Researcher: The starting design is a 71-residue minibinder, and the target sequence comes from a right-handed beta helix domain-containing protein of Salinibacter ruber.

Target: MTFAENVQLEVFAILPAAIEAQGTAGNPIRMTATEGNEMPGWWQGIYLRDDFGGTLSNVIIRHGGGASSPANITAEQVLPGLDAQGSLTVENSRIEDSGKHGIACNDAGIDLTAQGNAFAGIPGKPITGCGTE

Starting design: MRIHVFPIFEGDEILVLVHYDENDPEDKRELVVPLEAGELRVYEDEVNGVLVSAIVYPNGSIKIEVEEKPN

Co-folded model of the target and the binder:
Amino acid sequence: MTFAENVQLEVFAILPAAIEAQGTAGNPIRMTATEGNEMPGWWQGIYLRDDFGGTLSNVIIRHGGGASSPANITAEQVLPGLDAQGSLTVENSRIEDSGKHGIACNDAGIDLTAQGNAFAGIPGKPITGCGTE
Amino acid sequence: MRIHVFPIFEGDEILVLVHYDENDPEDKRELVVPLEAGELRVYEDEVNGVLVSAIVYPNGSIKIEVEEKPN
């Protein structure tokens, strides 16, 4: 799957909702820039808000972290007065060539489970701001 | 009780599969969302007071919203 310039895939969850993207080792799910535009920061990446959950497994995500996004995958608690805590599992995935970070959270209450991942071409941190530390 | 959203990537489309009850495979909806720039497009469905929307912006950005429908 390829993304045009500055495009964002956002999941905004006021009720508990899960994003599910599960590839296989032999057939991973690819989320990258359009052909000829494979550069860091081309698109914004995946953006998860508030009461999100789910799993990204055997994913290749590249070229996110554009001007409005801190990472290939960004997770935020944004709505005031909402006590929900987001969670995300990212496993067996390649997270590459971001304009900034690999995975970024704005709140350490966001529960990131990250295992078996490979990070490359990340000028910032592979993972920042999440509750995995 | 978690609503599952499966973005299925097939060519120039996202199929947004929504499971309203993970224990009942027949309790699902499918939103077919073309991945192309153009006019603002909104695809939505509602089950059991839950509204799921796929909003496609003119630049091709996609926002999937899951919220309780207001009375």
């Amino acid at each position: 799957m390829t993304f045009a310039e500055n495009v964002q895939l956002e999941v905004f969850a006021i009720l508990p909702a899960a994003i599910e993207a599960q590839g296989t080792a032999g057939n991973p799910i690819r989320m990258t820039a359009t052909e000829g535009n494979e550069m860091p920061g081309w698109w914004q990446g995946i953006y998860l808000r508030d009461d999100f959950g789910g799993t990204l497994s055997n994913v290749i995500i590249r070229h996110g972290g554009g001007a409005s996004s801190p990472a290939n995958i960004t997770a935020e608690q944004v709505l005031p007065g909402l006590d929900a805590q987001g969670s995300l599992t990212v496993e067996n995935s390649r997270i590459e060539d971001s304009g900034k970070h690999g995975i970024a959270c704005n709140d350490a209450g966001i529960d990131l489970t990250a295992q078996g991942n490979a990070f490359a071409g990340i000028p910032g941190k592979p993972i920042t701001g999440c509750g995995t530390e | 009780m978690r609503i599952h959203v499966f973005p299925i990537f097939e060519g120039d489309e996202i199929l947004v599969l929504v499971h309203y009850d993970e224990n009942d495979p027949e309790d699902k909806r499918e939103l077919v969302v073309p991945l192309e720039a153009g006019e603002l497009r909104v695809y939505e469905d509602e089950v059991n007071g839950v509204l799921v929307s796929a909003i496609v912006y003119p630049n091709g950005s996609i926002k999937i919203e899951v919220e309780e429908k207001p009375n």

How does the binder sit?

Modeller: Every structure and binding outcome here is computed, not measured. Two binder strands pair with the target through backbone hydrogen bonds. In the first strand, Ile3 and Val5 bond to target Pro16, Ala18 and Glu20. In the sixth, Ile62, Ile64 and Val66 run along target Gln8 to Ile14. Binder Phe9 rests against a hydrophobic patch of target Met1, Ile29 and Met31.

Researcher: Suppose the binder takes the swaps Arg2Val and Val66Leu. Is binding predicted to drop?

Modeller: Yes, it is predicted to drop, so the starting design remains the current lead. In that design, binder Arg2 touches target Ala18, while binder Val66 bonds to target Phe12 and Ile14 and sits against Ala17. The mutant has no reliable placement, so its contacts cannot explain the loss.

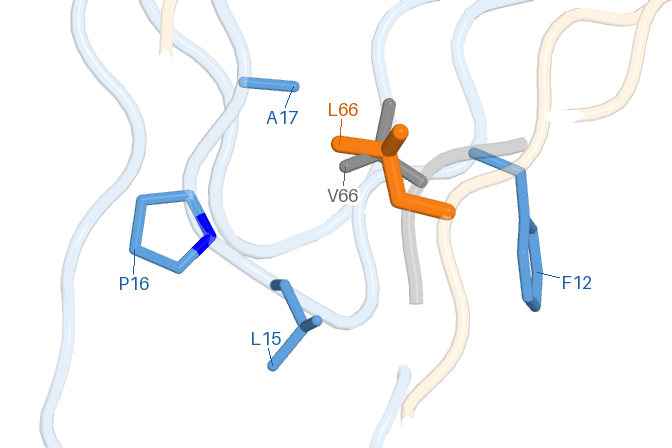
Val66Leu, with the old side chain gray, the new one orange, and target Phe12, Leu15, Pro16 and Ala17 blue. Dashes in these pictures mark polar contacts in a single prediction; the text goes by what most predictions agree on, which may be fewer bonds.

Researcher: Is predicted binding lower or higher after Pro7Leu and Glu65Leu?

Modeller: Much higher, and this becomes the current lead. Leu7 keeps proline's contact with target Ile19 and adds a backbone bond to Glu20, plausibly because leucine has the amide hydrogen proline lacks. Leu65 covers target Ile14 as well as Phe12, a greasy surface likely to suit it better than glutamate. Binder Ile64 also gains target Val11, though binder His4 loses its bond to Glu20. Either swap could drive the gain.

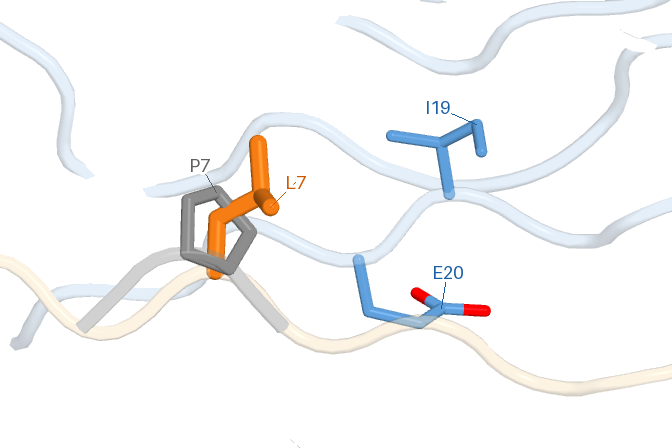
Pro7Leu beside target Ile19 and Glu20.

Researcher: Is Leu7Met with Glu68Lys a gain or a loss?

Modeller: A predicted loss. Met7 keeps leucine's contacts with target Ile19 and Glu20, and Lys68, in the sixth strand, lies against target Leu15 as glutamate does. The contacts leave the drop unexplained.

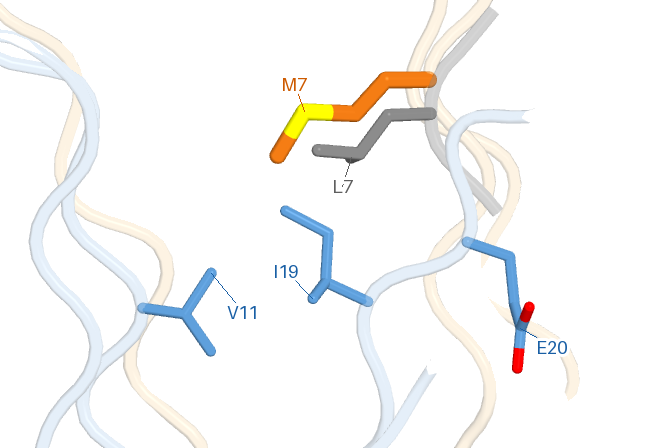
Leu7Met near target Val11, Ile19 and Glu20.

Researcher: Better, worse or a tie for Arg2Ile with Asp27Asn?

Modeller: Far better in the prediction, and both swaps join the current lead. Both lie in loops: Ile2 touches target Pro16, as Arg2 does in the previous lead, and position 27 has no lasting contact either way. Elsewhere, binder Asp12 gains hydrogen bonds to target Thr2, while binder Phe9 and Ile14 lose some packing. The benefit may be indirect, and neither swap can claim it alone.

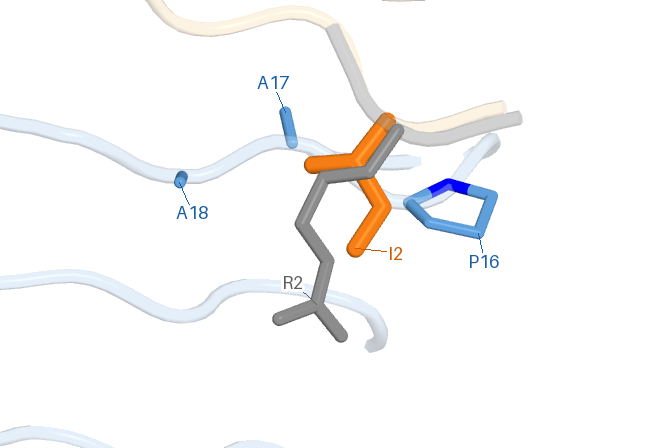
Arg2Ile alongside target Pro16, Ala17 and Ala18.

Researcher: Assume Leu7Thr and Asp12Thr go in. Is binding expected to fall?

Modeller: Yes, it is expected to fall. Thr7 only grazes target Glu20, giving up leucine's backbone bond and its packing against Ile19. Thr12 loses aspartate's bonds to target Thr2 and hardly reaches Met1. The first strand's pairing also shifts, with binder His4 replacing Ile3 opposite target Ala18.

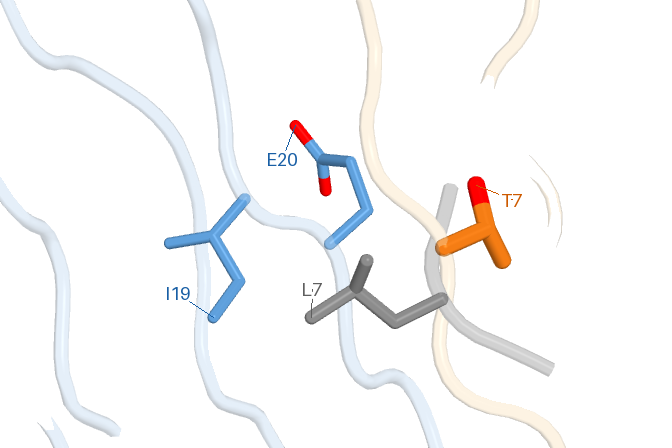
Leu7Thr next to target Ile19 and Glu20.

Researcher: Does modelled binding go down or up with Ile2Arg and Leu7Pro?

Modeller: Far down. Neither restored residue holds a steady contact, so their hold on target Pro16, Ile19 and Glu20 goes, as do binder Asp12's bonds to target Thr2. That fits proline interrupting the strand pairing, although arginine may share the blame.

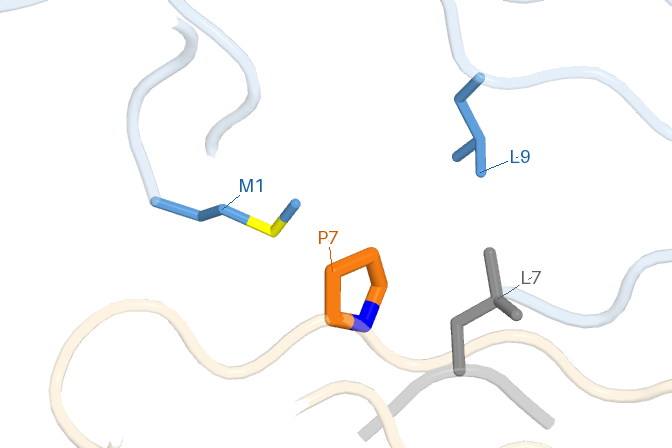
Leu7Pro with target Met1 and Leu9, the old binder laid onto the new pose.

Researcher: Would you call Ile2Arg with Asn59Gln a gain or a loss?

Modeller: A loss, as modelled. Arg2 lies against target Ala17 and Ala18 instead of Pro16, and loop position 59 only brushes the target around Val7 with either residue. Binder Leu7 loses target Ile19, and binder Asp12 loses its bonds to Thr2. Both mutants restoring arginine fare worse, which suggests that isoleucine suits position 2 better.

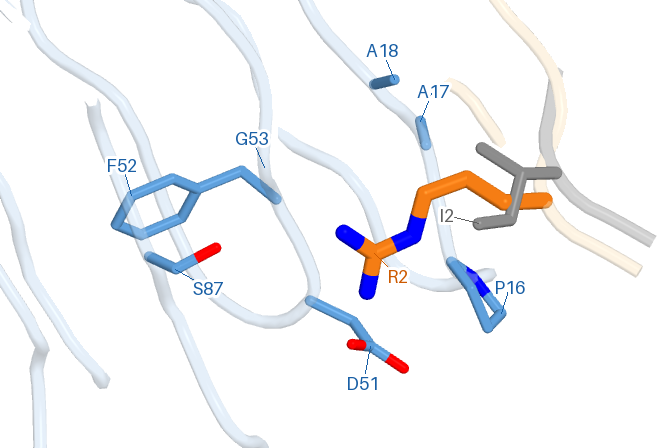
Ile2Arg among target residues including Pro16, Ala17 and Ala18.

Researcher: How would you tag Ile2Thr with Phe6Lys: better, worse or tie?

Modeller: Worse, by prediction. The smaller, more polar Thr2 loses isoleucine's contact with target Pro16, and binder Ile3 loses its backbone bonds to Pro16 and Ala18. Lys6 lies against target Glu20 as phenylalanine does. The start of the first strand seems to loosen, though the swaps' effects cannot be separated.

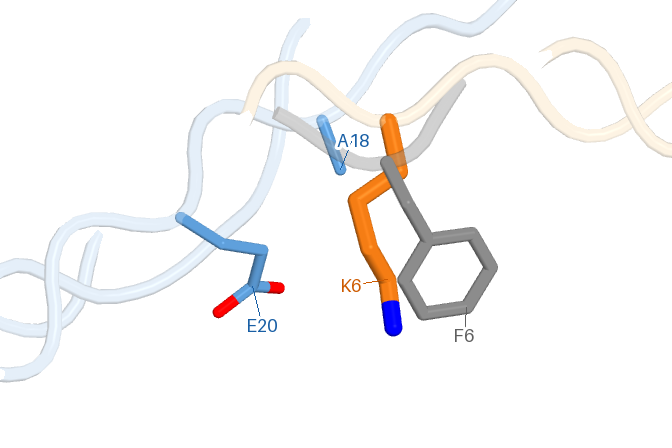
Phe6Lys with target Ala18 and Glu20, the old binder overlaid on the new pose.

Researcher: If Asp12Ser and Gly60Met are introduced, does predicted binding drop?

Modeller: Yes, sharply. Ser12 keeps none of aspartate's bonds to target Thr2. Met60, in the sixth strand, adds bulk yet only skims target Ala4 and Val7, little more than glycine manages. Binder Ile2 and Leu7 also lose their packing against target Pro16 and Ile19, so the disturbance appears to spread.

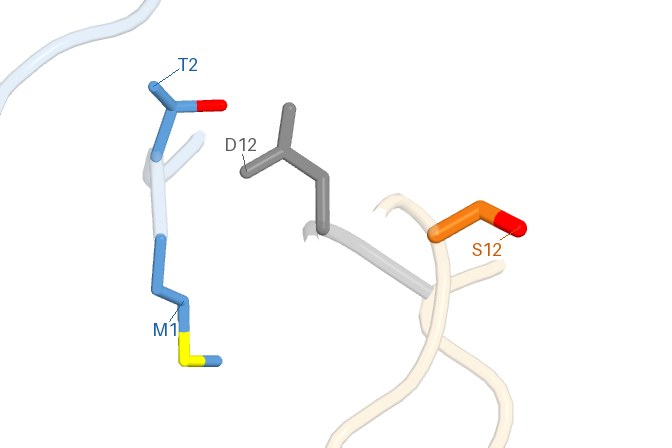
Asp12Ser near target Met1 and Thr2.

Researcher: Is binding lower or higher with Phe9Ile, Ser61His, Ile64Asn and Leu65Ile?

Modeller: Predicted to be much lower, with no dependable pose. In the current lead, Phe9 covers the target's Met1 patch, Ser61 bonds to the backbone of target Gln8, Ile64 meets target Val11, and Leu65 spans target Phe12 and Ile14. Polar asparagine facing Val11 is a plausible cost, but any of the swaps could contribute.

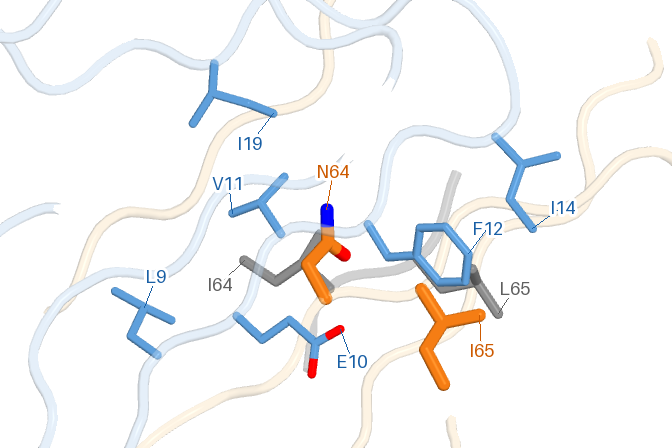
Ile64Asn and Leu65Ile near target Val11, Phe12 and Ile14, the mutant laid onto the earlier design's pose.

Researcher: Gain or loss for Gly11Trp with Ile62His?

Modeller: A large predicted loss, again without a trustworthy placement. In the current lead, Gly11 just reaches target Met1, while Ile62 pairs with target Gln8 and Glu10 and leans on Leu9. Histidine may suit that hydrophobic contact poorly, or tryptophan may strain the binder's loop.

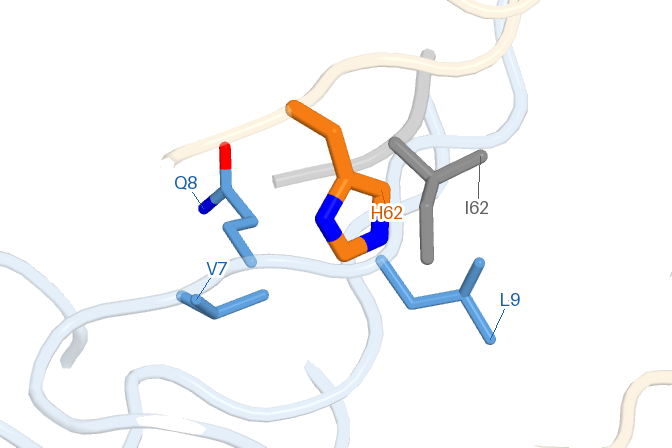
Ile62His beside target Val7, Gln8 and Leu9.

Researcher: Take Val5Leu, Phe6Lys, His19Phe and Leu65Ile together. Better, worse or tie?

Modeller: Better, as computed, and all four enter the current lead. Leu5 keeps valine's backbone bonds to target Ala18 and Glu20. Lys6 touches Glu20 less than phenylalanine does, though their charges are complementary. Position 19, in the second strand, stays off the interface, and Ile65 keeps target Phe12 but loses Ile14. Binder Phe9 regains target Leu9, while the contact of binder Ile2 with Pro16 and the bonds of binder Asp12 to Thr2 disappear. These contacts do not readily explain the gain.

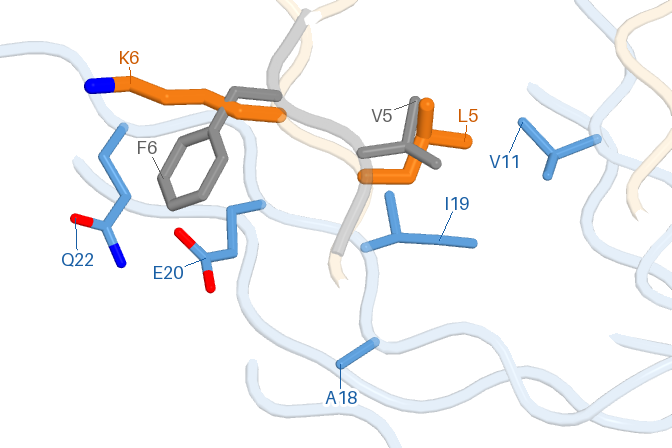
Val5Leu and Phe6Lys near target Val11, Ala18, Ile19 and Glu20.

Researcher: Suppose Leu15Ile and Ser61Ala are added. Is binding predicted to weaken?

Modeller: No, it is predicted to stay level, and the current lead stands. Ile15, in the second strand, settles against target Met1 and Leu9, which leucine only brushes. Ala61 trades serine's bond to target Gln8 for packing against Val7. The changes may offset one another.

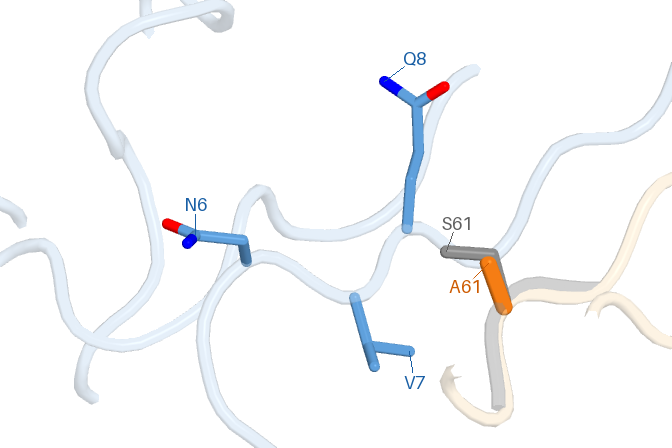
Ser61Ala alongside target Asn6, Val7 and Gln8.

Researcher: Lower or higher after Gly11Met and Glu67Met?

Modeller: Neither; predicted binding is essentially the same, so the swaps are not kept. Met11 loses glycine's faint touch on target Met1, and Met67, in the sixth strand, rests on target Ile14 as glutamate does. Binder Glu13 gains bonds to target Thr2 without any net benefit.

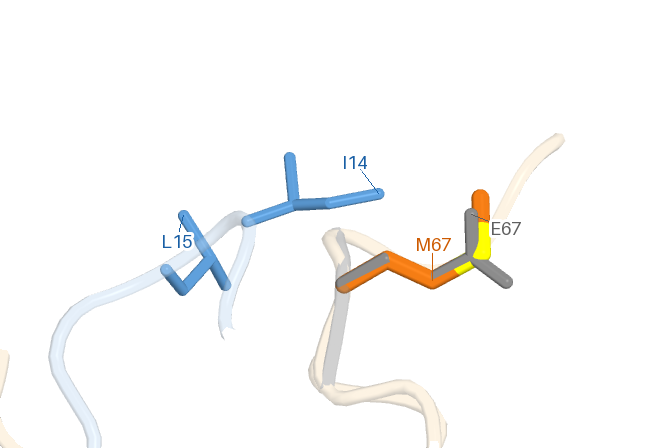
Glu67Met next to target Ile14 and Leu15.

Researcher: Do Leu5Phe and Leu7Ala amount to a gain or a loss?

Modeller: A large loss in the prediction. Both positions keep their backbone bonds, and Phe5 even adds contact with target Val11 and Ile19, so the contacts give no clear cause. The ring may crowd the interface, or alanine may leave too little hydrophobic bulk at position 7.

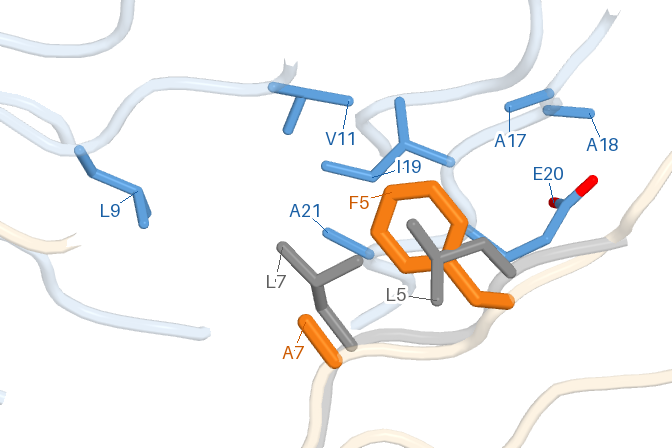
Leu5Phe and Leu7Ala among target residues including Val11, Ala18, Ile19 and Glu20.

Researcher: Which tag fits Leu5Val with Glu68Lys: better, worse or tie?

Modeller: A predicted tie, leaving the current lead in place. Val5 preserves the backbone pairing and adds contact with target Ile19, while position 68 only skims target Leu15 with either charge. Both swaps seem tolerated, which hints that methionine is the costlier half of the earlier Leu7Met and Glu68Lys mutant.

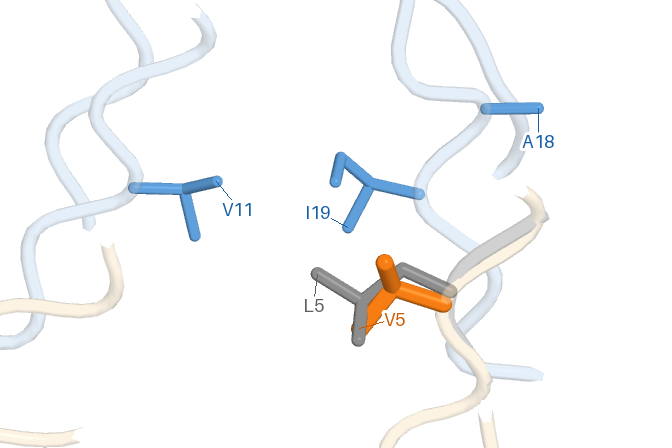
Leu5Val beside target Val11, Ala18 and Ile19.

Researcher: Assume Leu5Lys, Leu35Met, Asn59His and Ile65Ser. Is binding expected to drop?

Modeller: Yes, a steep drop is expected. Lys5 keeps the backbone bonds but brings a charge toward hydrophobic target Val11, and Ser65 nearly loses isoleucine's contact with target Phe12. Both are plausible costs. In the loops, Met35 adds target Phe3 to its Met1 contact, and His59 retains only a faint touch on target Val7. Binder Val66 also loses a backbone bond to target Leu15.

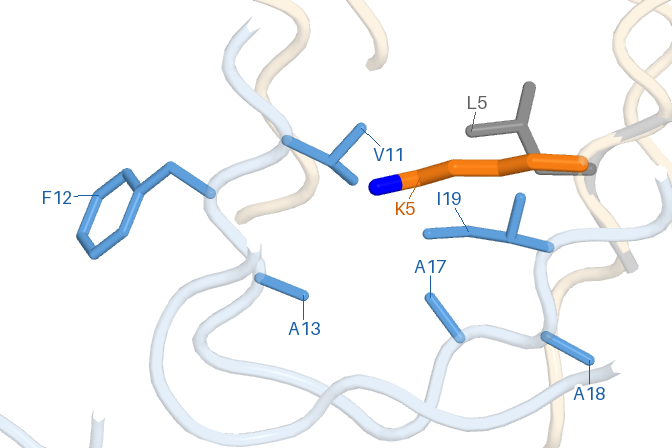
Leu5Lys near target Val11, Ala17, Ala18 and Ile19.

Researcher: Is computed binding lower or higher with His4Met, Leu7His, Gly11Leu and Asp12His?

Modeller: Lower. Met4 gives up histidine's packing against target Ala18 and its hydrogen bond to Glu20. Binder positions 7, 11 and 12 are left without steady contacts, removing Leu7's bond to target Glu20 and Asp12's to target Met1. Binder Phe9 loses Met1 too. The losses are too scattered to assign to one swap.

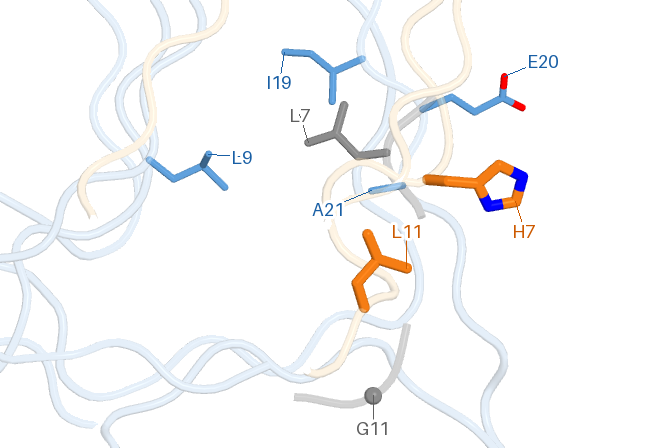
Leu7His and Gly11Leu with target Leu9, Ile19, Glu20 and Ala21.

Researcher: Is the mutant with Leu5Val, Ile8Asp, Asn27Asp and Val42Ile a gain or a loss?

Modeller: A predicted loss. Val5 again keeps its pairing and picks up target Ile19. Asp8, in the first strand, grazes target Ile29, whereas isoleucine has no stable contact, and binder positions 27 and 42 stay off the interface. Binder Phe9 loses target Leu9. Since valine seems tolerated at position 5, the added negative charges are suspects, but neither is tested alone.

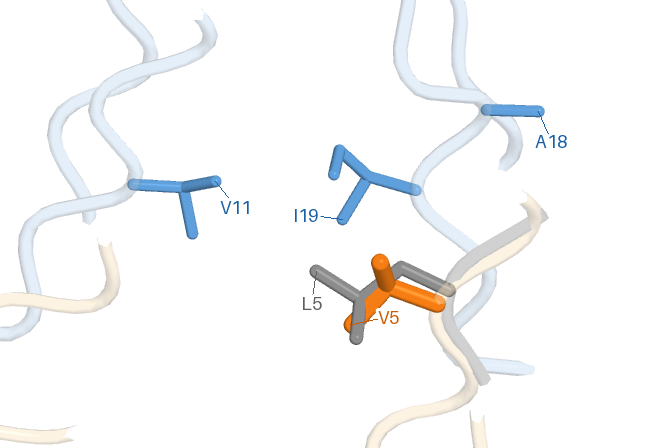
Leu5Val with target Val11, Ala18 and Ile19.

Researcher: Which design comes out best overall?

Modeller: The current lead, which is predicted to bind far better than the start. It carries Arg2Ile, Val5Leu, Phe6Lys, Pro7Leu, His19Phe, Asp27Asn and Glu65Ile.

Final design: MIIHLKLIFEGDEILVLVFYDENDPENKRELVVPLEAGELRVYEDEVNGVLVSAIVYPNGSIKIIVEEKPN

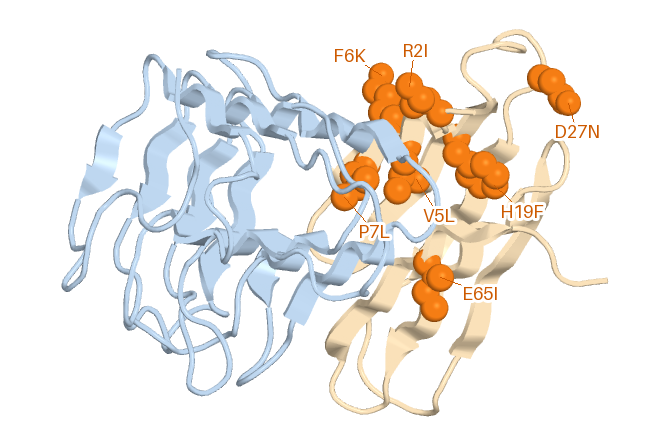
The whole final complex, with the target pale blue, the binder pale orange and the side chains that differ from the start as orange spheres.

Researcher: What does this target want from a binder?

Modeller: The predictions favor backbone pairing along two stretches of the target: binder positions 3, 5 and 7 against target Pro16 to Glu20, and binder positions 62, 64 and 66 against target Gln8 to Leu15. Medium-sized aliphatic side chains fare best there, with valine or leucine at 5, leucine at 7, isoleucine at 62 and 64, and valine at 66.

Around that core, they favor leucine or isoleucine at binder position 65 over target Phe12, and phenylalanine at 9 against target Met1, Leu9, Ile29 and Met31. Binder Ile2 also looks worth keeping, as do the hydrogen-bonding His4 and Asp12 near target Glu20 and Met1. Binder positions 67 and 68 appear more forgiving.

They disfavor proline or small residues at 7, lysine or phenylalanine at 5, and polar replacements at 62, 64 and 65. Because every mutant combines swaps, each of these preferences remains an inference.